User: The target is a HEPN domain-containing protein from Actinomycetota: MYRLMVRTTNRKYVDRSDSRNLLKKALEARDTMHSELEKGNFNSAASNAVKCAINACNALTVAVSGEISSGKKHEDAAFLLAERVRGKDVKEAENIFRRIVGKKTDIDYGVKLARRGDAESLVRFADEFLGWVESRMPPEYR
The starting minibinder is: SKEEKIEKILEEFLEEVIKLLEFIIEYLQRPEGKDPKKRKEFLAYQRFEFEIVLDDFIEDLEAV

Predicted starting complex, target first:
Amino acid sequence: MYRLMVRTTNRKYVDRSDSRNLLKKALEARDTMHSELEKGNFNSAASNAVKCAINACNALTVAVSGEISSGKKHEDAAFLLAERVRGKDVKEAENIFRRIVGKKTDIDYGVKLARRGDAESLVRFADEFLGWVESRMPPEYR
Amino acid sequence: SKEEKIEKILEEFLEEVIKLLEFIIEYLQRPEGKDPKKRKEFLAYQRFEFEIVLDDFIEDLEAV
């Protein structure tokens, strides 16, 4: 009954303390996304909101379990988050994360410019997601 | 029905507890899980997560 069911190849093991570097990257992207939004640089604000969310998600999974997704798709990071972090709030946090990173291809490679509303929404979601990540971080890796 | 809601709440709680225990067992088998300091920090965090799972369960039952 308790057969191991979690042997996936879409993750790698890292030292849990590496979370601090990933959190620092998330915080720098957070500061940048706000600064770019205030300047009216909506493409840059959106790109940094995505970077903030990705680094925050990875910071938490590394802190909790010493694992980081090794796949090309950010769905692997979302799956790992939901697998390793417990609580009803995890589902909403995962949904916010998926919504942010679902825009990455359009932001990075699309031909259309991000509009103010698009950038404001992503920055708000990235702030909310990062705030949740910080609330769940083990104290030794803050 | 109320009974159906309670049964679903119990099933969700048990599922979460199993996930937590399976992860603890997995971690303790890793080389880092053999280090007493790393193990202590890990288990302290798992206690925190179990408290979340338990609080969610109690809140769901109170809302029935």
């Amino acid at each position: 009954m308790y057969r191991l069911m979690v042997r996936t190849t879409n993750r790698k093991y890292v030292d849990r303390s590496d979370s601090r570097n990933l959190l620092k990257k998330a915080l720098e992207a957070r500061d940048t996304m706000h600064s770019e939004l205030e300047k009216g640089n909506f493409n840059s604000a959106a790109s940094n909101a995505v970077k903030c969310a990705i680094n925050a998600c990875n910071a938490l999974t590394v802190a909790v379990s010493g694992e980081i997704s090794s796949g090309k798709k950010h769905e692997d990071a979302a799956f790992l988050l939901a697998e390793r972090v417990r609580g009803k709030d995890v589902k909403e946090a995962e949904n916010i994360f998926r919504r942010i990173v679902g825009k990455k291809t359009d932001i990075d490679y699309g031909v259309k410019l991000a509009r103010r509303g698009d950038a404001e929404s992503l920055v708000r979601f990235a702030d909310e997601f990062l705030g949740w990540v910080e609330s769940r971080m083990p104290p030794e890796y803050r | 029905s109320k009974e159906e809601k309670i049964e679903k709440i119990l099933e969700e709680f048990l599922e979460e507890v199993i996930k937590l225990l399976e992860f603890i067992i997995e971690y303790l088998q890793r080389p880092e899980g053999k280090d007493p300091k790393k193990r202590k920090e890990f288990l302290a965090y798992q206690r925190f997560e179990f408290e979340i799972v338990l609080d969610d369960f109690i809140e769901d039952l109170e809302a029935v």
Where do they meet?

Expert: The binder's two helices lie against the target's Val64 to Glu67, Arg84 to Lys88, and Arg136 to Pro138, a surface rich in basic side chains. All structures and outcomes here are computed, with no experimental check.

User: Binder Glu26 forms a salt bridge with target Arg84 but sits near the target's acidic Glu67. Would you expect E26V to loosen the hold?

Expert: Yes, the predicted hold loosens. Valine makes no lasting contact, so the bridge probably outweighs the repulsion. The start remains the reference, the design to beat.

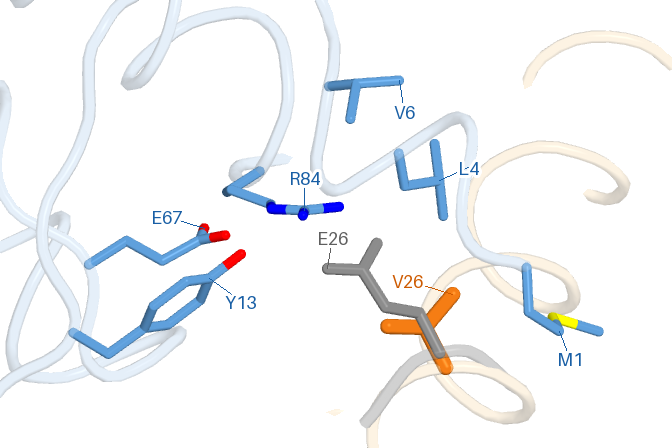
E26V near target Glu67 and Arg84, with the old side chain gray, the new one orange and target residues blue. The close-ups each come from a single predicted structure, whose polar contacts are dashed; the discussion ignores those that don't recur across predictions.

User: Binder Lys38 grazes target Asp15 and Arg16. Is the K38D mutant predicted to be tighter or looser?

Expert: Tighter, and it becomes the reference. Asp38 forms a salt bridge and a backbone hydrogen bond with target Arg16, which binder Tyr27 now also hydrogen-bonds. Opposite charges plausibly help here.

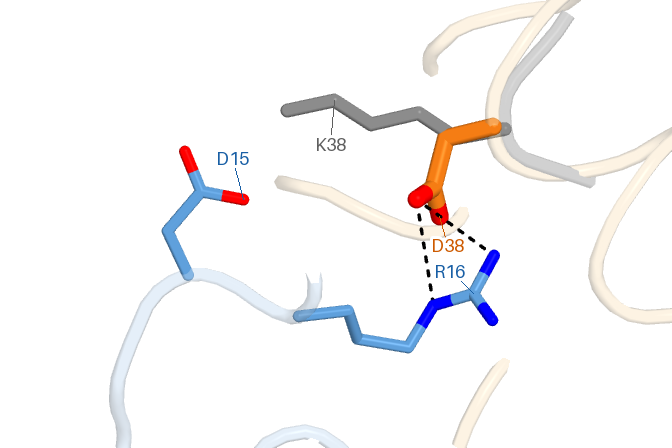
K38D beside target Asp15 and Arg16.

User: Binder loop residue Arg30 rests on target Tyr13, bridges to Glu67 and hydrogen-bonds to Ser65's backbone. Can R30K out-bind the reference in the model?

Expert: No, it falls far short. Lysine only brushes those partners, and the hydrogen bonds to target Arg16 disappear. Charge alone seems insufficient without arginine's reach and flat, multi-donor tip.

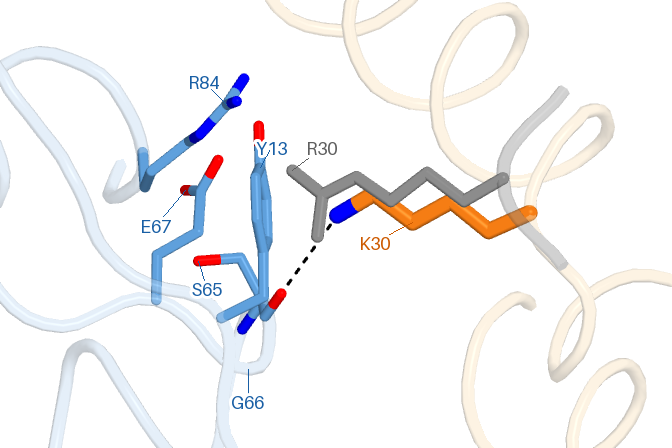
R30K near target Tyr13, Ser65 and Glu67.

User: Binder Glu16 packs and pairs with target Arg86, while Glu22 skims target Met5. E16D with E22D: gain, loss or wash?

Expert: A predicted loss. Asp16 keeps the bridge but not the packing, binder Lys19 stops packing on Arg86, and Asp22 skims target Tyr2 and Arg3. Shorter acids may cover less surface, though neither is tested alone.

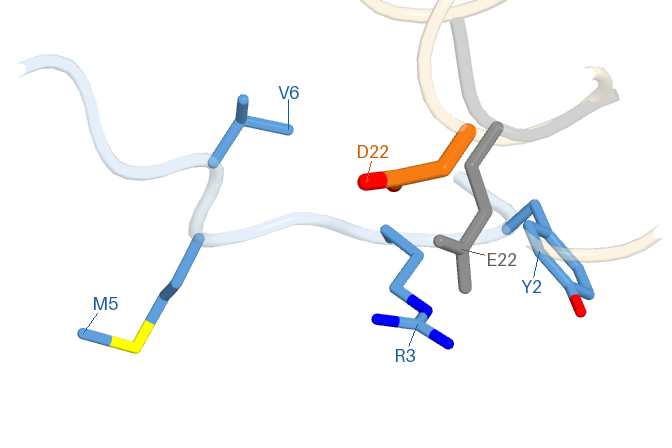
E22D near target Tyr2, Arg3 and Met5.

User: Binder Phe23 lies on target Ser65 and Arg84, and Glu41 against target Glu140. Would you expect F23E with E41V to weaken binding?

Expert: Yes, greatly: the prediction finds no reliable binding arrangement. Burying a charge at 23 could be costly, but the two mutations can't be separated.

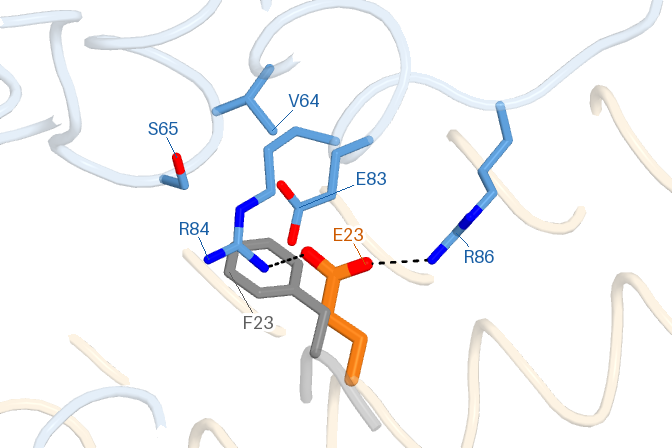
F23E with target Val64, Ser65 and Arg84.

User: Binder Asp38 pairs with target Arg16, and Phe48 rests on target Arg136. Is D38Y with F48Y modelled as tighter or looser?

Expert: Looser. Both tyrosines make only glancing contact, and binder Tyr27 loses its hydrogen bond to Arg16. Losing the charge pair may contribute.

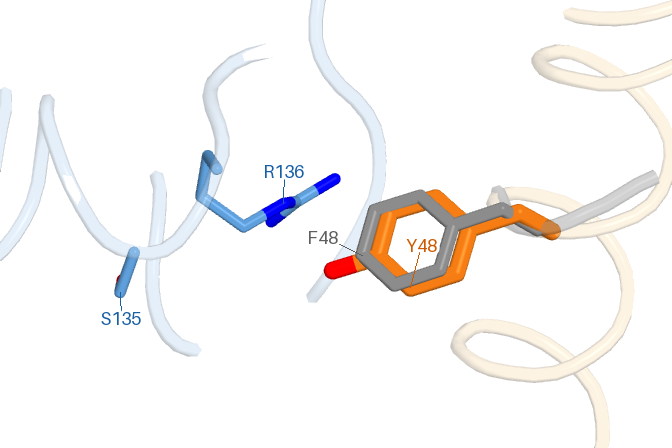
F48Y beside target Ser135 and Arg136.

User: Binder Leu20 hardly reaches target Arg86. Binder Glu49 packs on target Val85 and Arg86, hydrogen-bonds to Arg86's backbone and bridges to Arg136. Can L20I with E49Q out-bind the reference computationally?

Expert: Yes, and both carry forward. Ile20 packs on Arg86, while Gln49 gives up the bridge but hydrogen-bonds to the backbones of Arg84 and Arg86. An amide both donates and accepts, which may suit exposed backbone, but neither mutation earns sole credit.

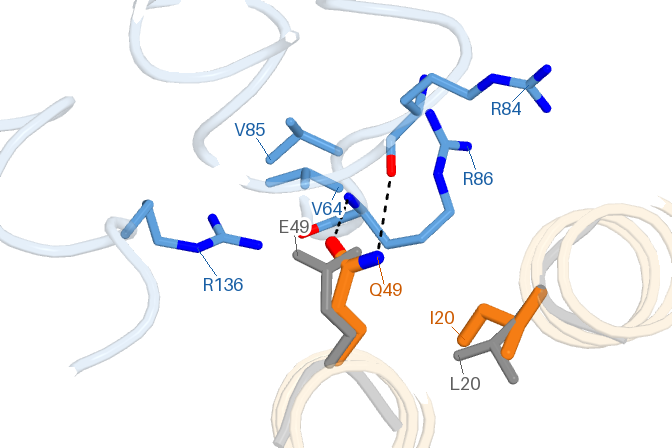
L20I and E49Q near target Arg84, Arg86 and Arg136.

User: Binder Phe23 now covers target Val64, Ser65 and Arg84, while Gln29 has no steady partner. F23L with Q29D: gain, loss or wash?

Expert: A predicted wash, so neither is kept. Leu23 retains Ser65 and Arg84, and Asp29 stays unengaged. Around target Arg16, packing by binder Tyr27 and Phe42 replaces several polar links, perhaps an even trade.

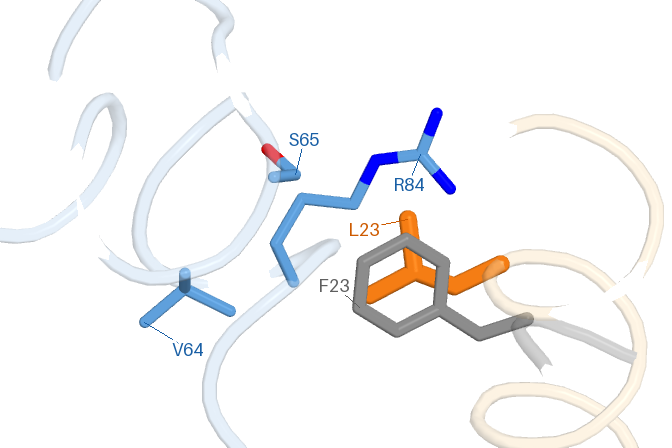
F23L against target Val64, Ser65 and Arg84.

User: Binder Lys40 has no lasting target contact. Would you expect K40E to loosen the hold?

Expert: No, the predicted hold is about the same, and Lys40 stays. Glutamate finds no partner either, probably explaining the indifference to charge.

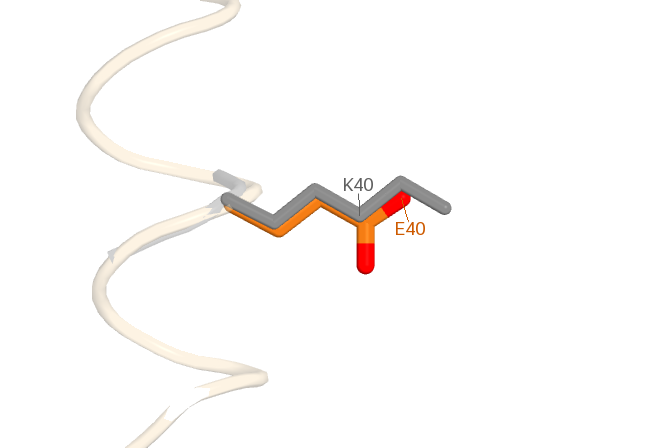
K40E, with no target residue close enough to draw.

User: Binder Phe23 still covers target Val64, Ser65 and Arg84, and Asp38 pairs with target Arg16. Is F23L with D38K predicted tighter or looser?

Expert: Tighter, making it the reference. Leu23 packs on Ser65 and Arg84, the restored Lys38 bridges to target Asp15, and binder Tyr27 and Phe42 settle on Arg16. Leu23 tied alongside Q29D, and lysine earlier trailed aspartate, so the benefit may depend on the combination.

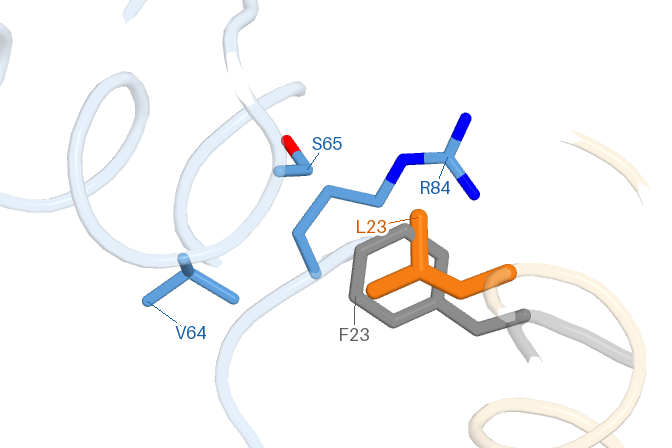
F23L beside target Val64, Ser65 and Arg84.

User: Binder Ile20 and Gln49 pack on target Arg86, with Gln49 also bonding to the target backbone. Can I20V with Q49R beat the reference's computed affinity?

Expert: No, it falls well short. Val20 scarcely reaches Arg86, and Arg49 keeps its bond to Arg84's backbone but puts positive charge beside Arg86. Repulsion and lost packing could both contribute.

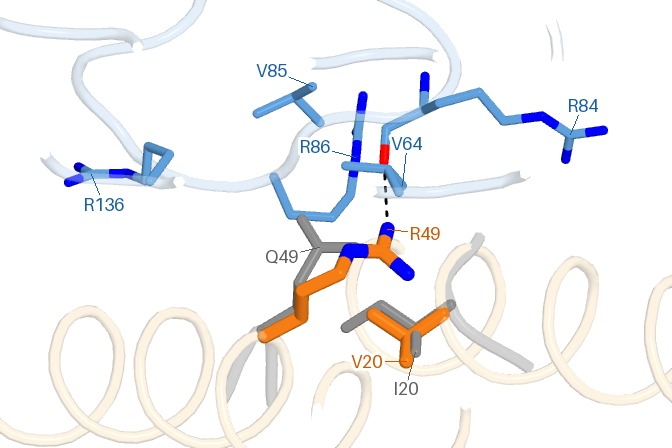
I20V and Q49R near target Val64, Arg84 and Arg86.

User: Binder Leu23 sits on target Ser65 and Arg84. L23W: gain, loss or wash?

Expert: A large predicted loss. Tryptophan touches the same residues, but binder Lys38's bridge and the packing on target Arg16 vanish. Its bulk may shift the binder.

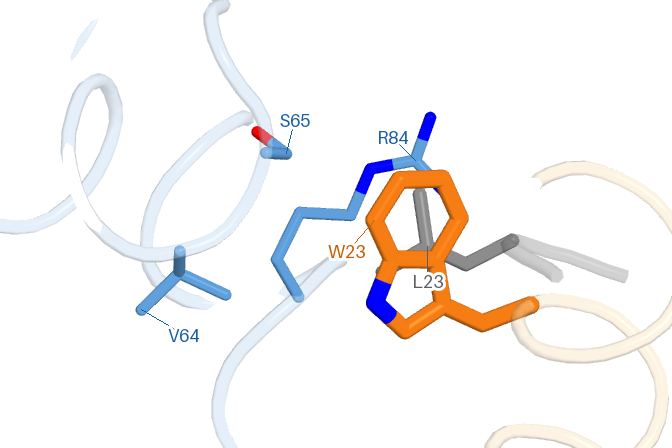
L23W against target Val64, Ser65 and Arg84.

User: Binder Lys19 leans on target Arg86 despite their like charges, and Asp60 bridges to target Lys88. Would you expect K19W with D60Y to loosen the hold?

Expert: No, it's modelled as roughly unchanged, so the reference stands. Trp19 packs on target Glu83 and Arg86, and Tyr60 on Lys88. Added packing may offset the lost bridge.

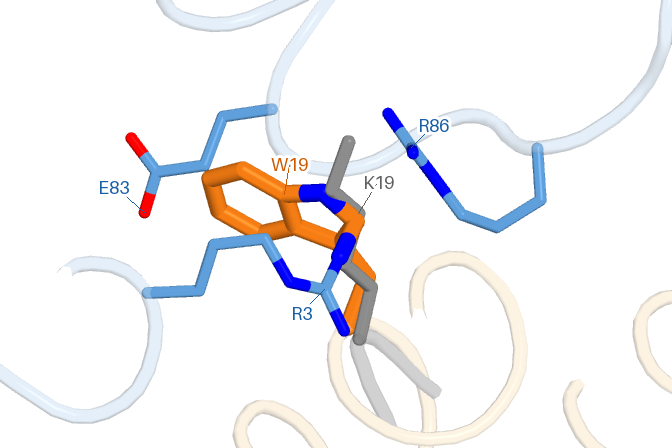
K19W near target Glu83 and Arg86.

User: Binder Glu41 now only brushes target Arg16. Is E41D predicted tighter or looser?

Expert: Neither, and it isn't kept. Aspartate's contact is equally faint, suggesting little depends on it.

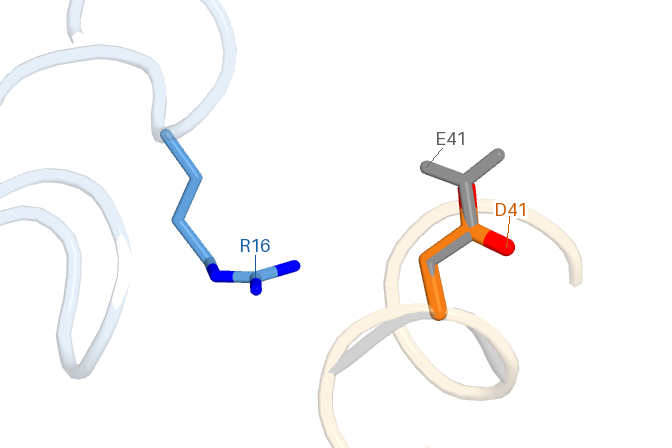
E41D near target Arg16.

User: Binder Glu16 bridges to target Arg86 and hydrogen-bonds to Gly87's backbone, while Lys19 packs on Arg86. Can E16W with K19Q out-bind the reference in the model?

Expert: No, it falls short. Trp16 lies across target Arg86 to Lys88, and Gln19 hydrogen-bonds to Arg86. These may not repay Glu16's lost polar bonds, though neither mutation is isolated.

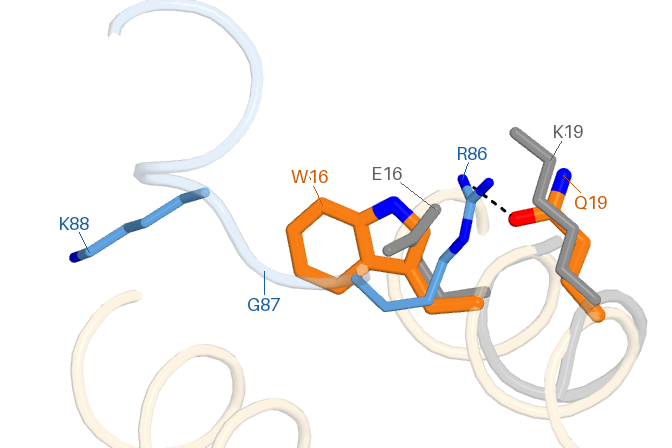
E16W and K19Q by target Arg86, Gly87 and Lys88.

User: Binder Glu32 grazes target Tyr13, and Glu41 grazes target Arg16. E32D with E41M: gain, loss or wash?

Expert: A computed wash, so neither stays. Asp32 approaches the target's like-charged Asp15, and Met41 remains marginal. Both positions seem peripheral.

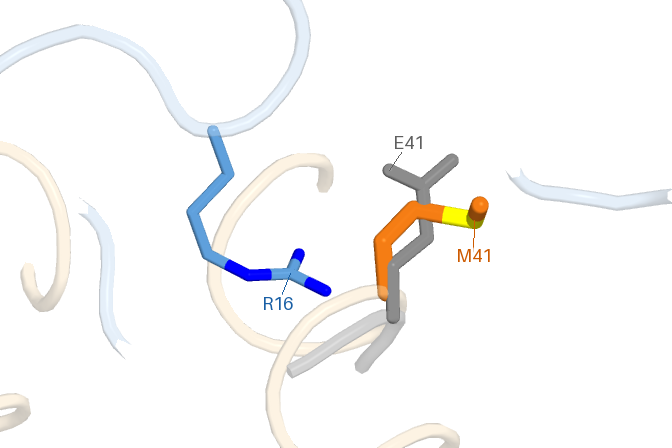
E41M near target Arg16.

User: Binder Phe48 now just skims target Ser135 and Arg136. Would you expect F48N to weaken binding?

Expert: No, predicted binding is much the same, and the reference stands. Asparagine has no steady contact, so the ring probably adds little.

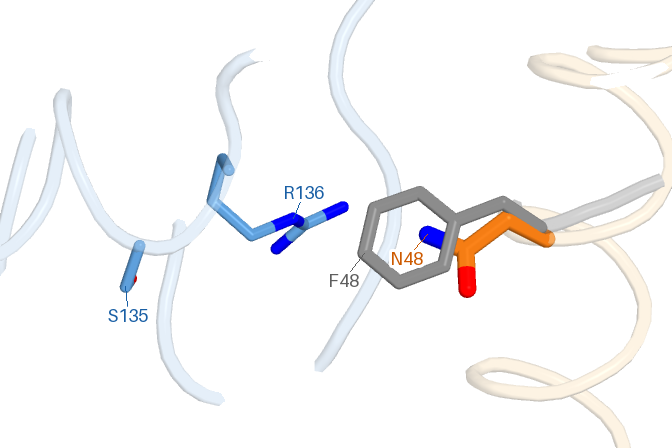
F48N near target Ser135 and Arg136.

User: Binder Lys19 rests on target Arg86. Is K19R modelled as tighter or looser?

Expert: Neither. Arginine keeps both the packing and the like-charge proximity, which likely explains the tie.

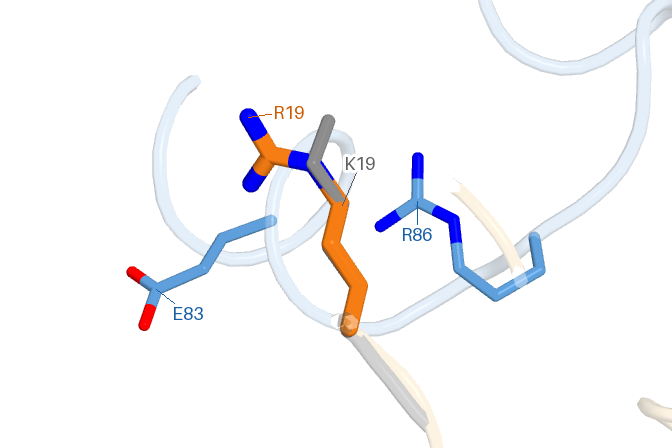
K19R near target Glu83 and Arg86.

User: Which design is best overall?

Expert: The one carrying L20I, F23L and E49Q, with position 38 back at lysine. It is predicted to bind far better than the start, through a confidently modelled interface: SKEEKIEKILEEFLEEVIKILELIIEYLQRPEGKDPKKRKEFLAYQRFQFEIVLDDFIEDLEAV

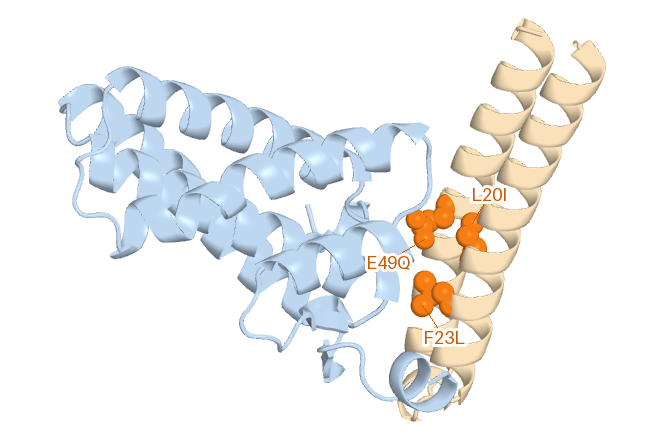
The final complex, target pale blue and binder pale orange, with side chains that differ from the start as orange spheres.

User: What does this target want from a binder?

Expert: The predictions favor surrounding target Arg86 with binder Glu16 for charge pairing, Ile20 for packing and Gln49 for backbone hydrogen bonds. They favor moderate hydrophobic bulk at binder position 23, an acid at 26 facing target Arg84, and arginine at 30 reaching target Ser65 and Glu67. Position 38 can pair with target Asp15 or Arg16, depending on context, with binder Tyr27 and Phe42 covering Arg16 in the best design.

Binder Tyr45 on target Val64, Arg136 and Pro138, and binder acids around target Lys88, complete the modelled interface, though their individual value is untested. Binder positions 19, 40, 41 and 48 appear tolerant.

Avoid tryptophan at 23, valine at 26 and lysine at 30. On the weaker evidence of paired mutations, also avoid replacing Glu16, shrinking Ile20, or placing an acid at 23 or arginine at 49.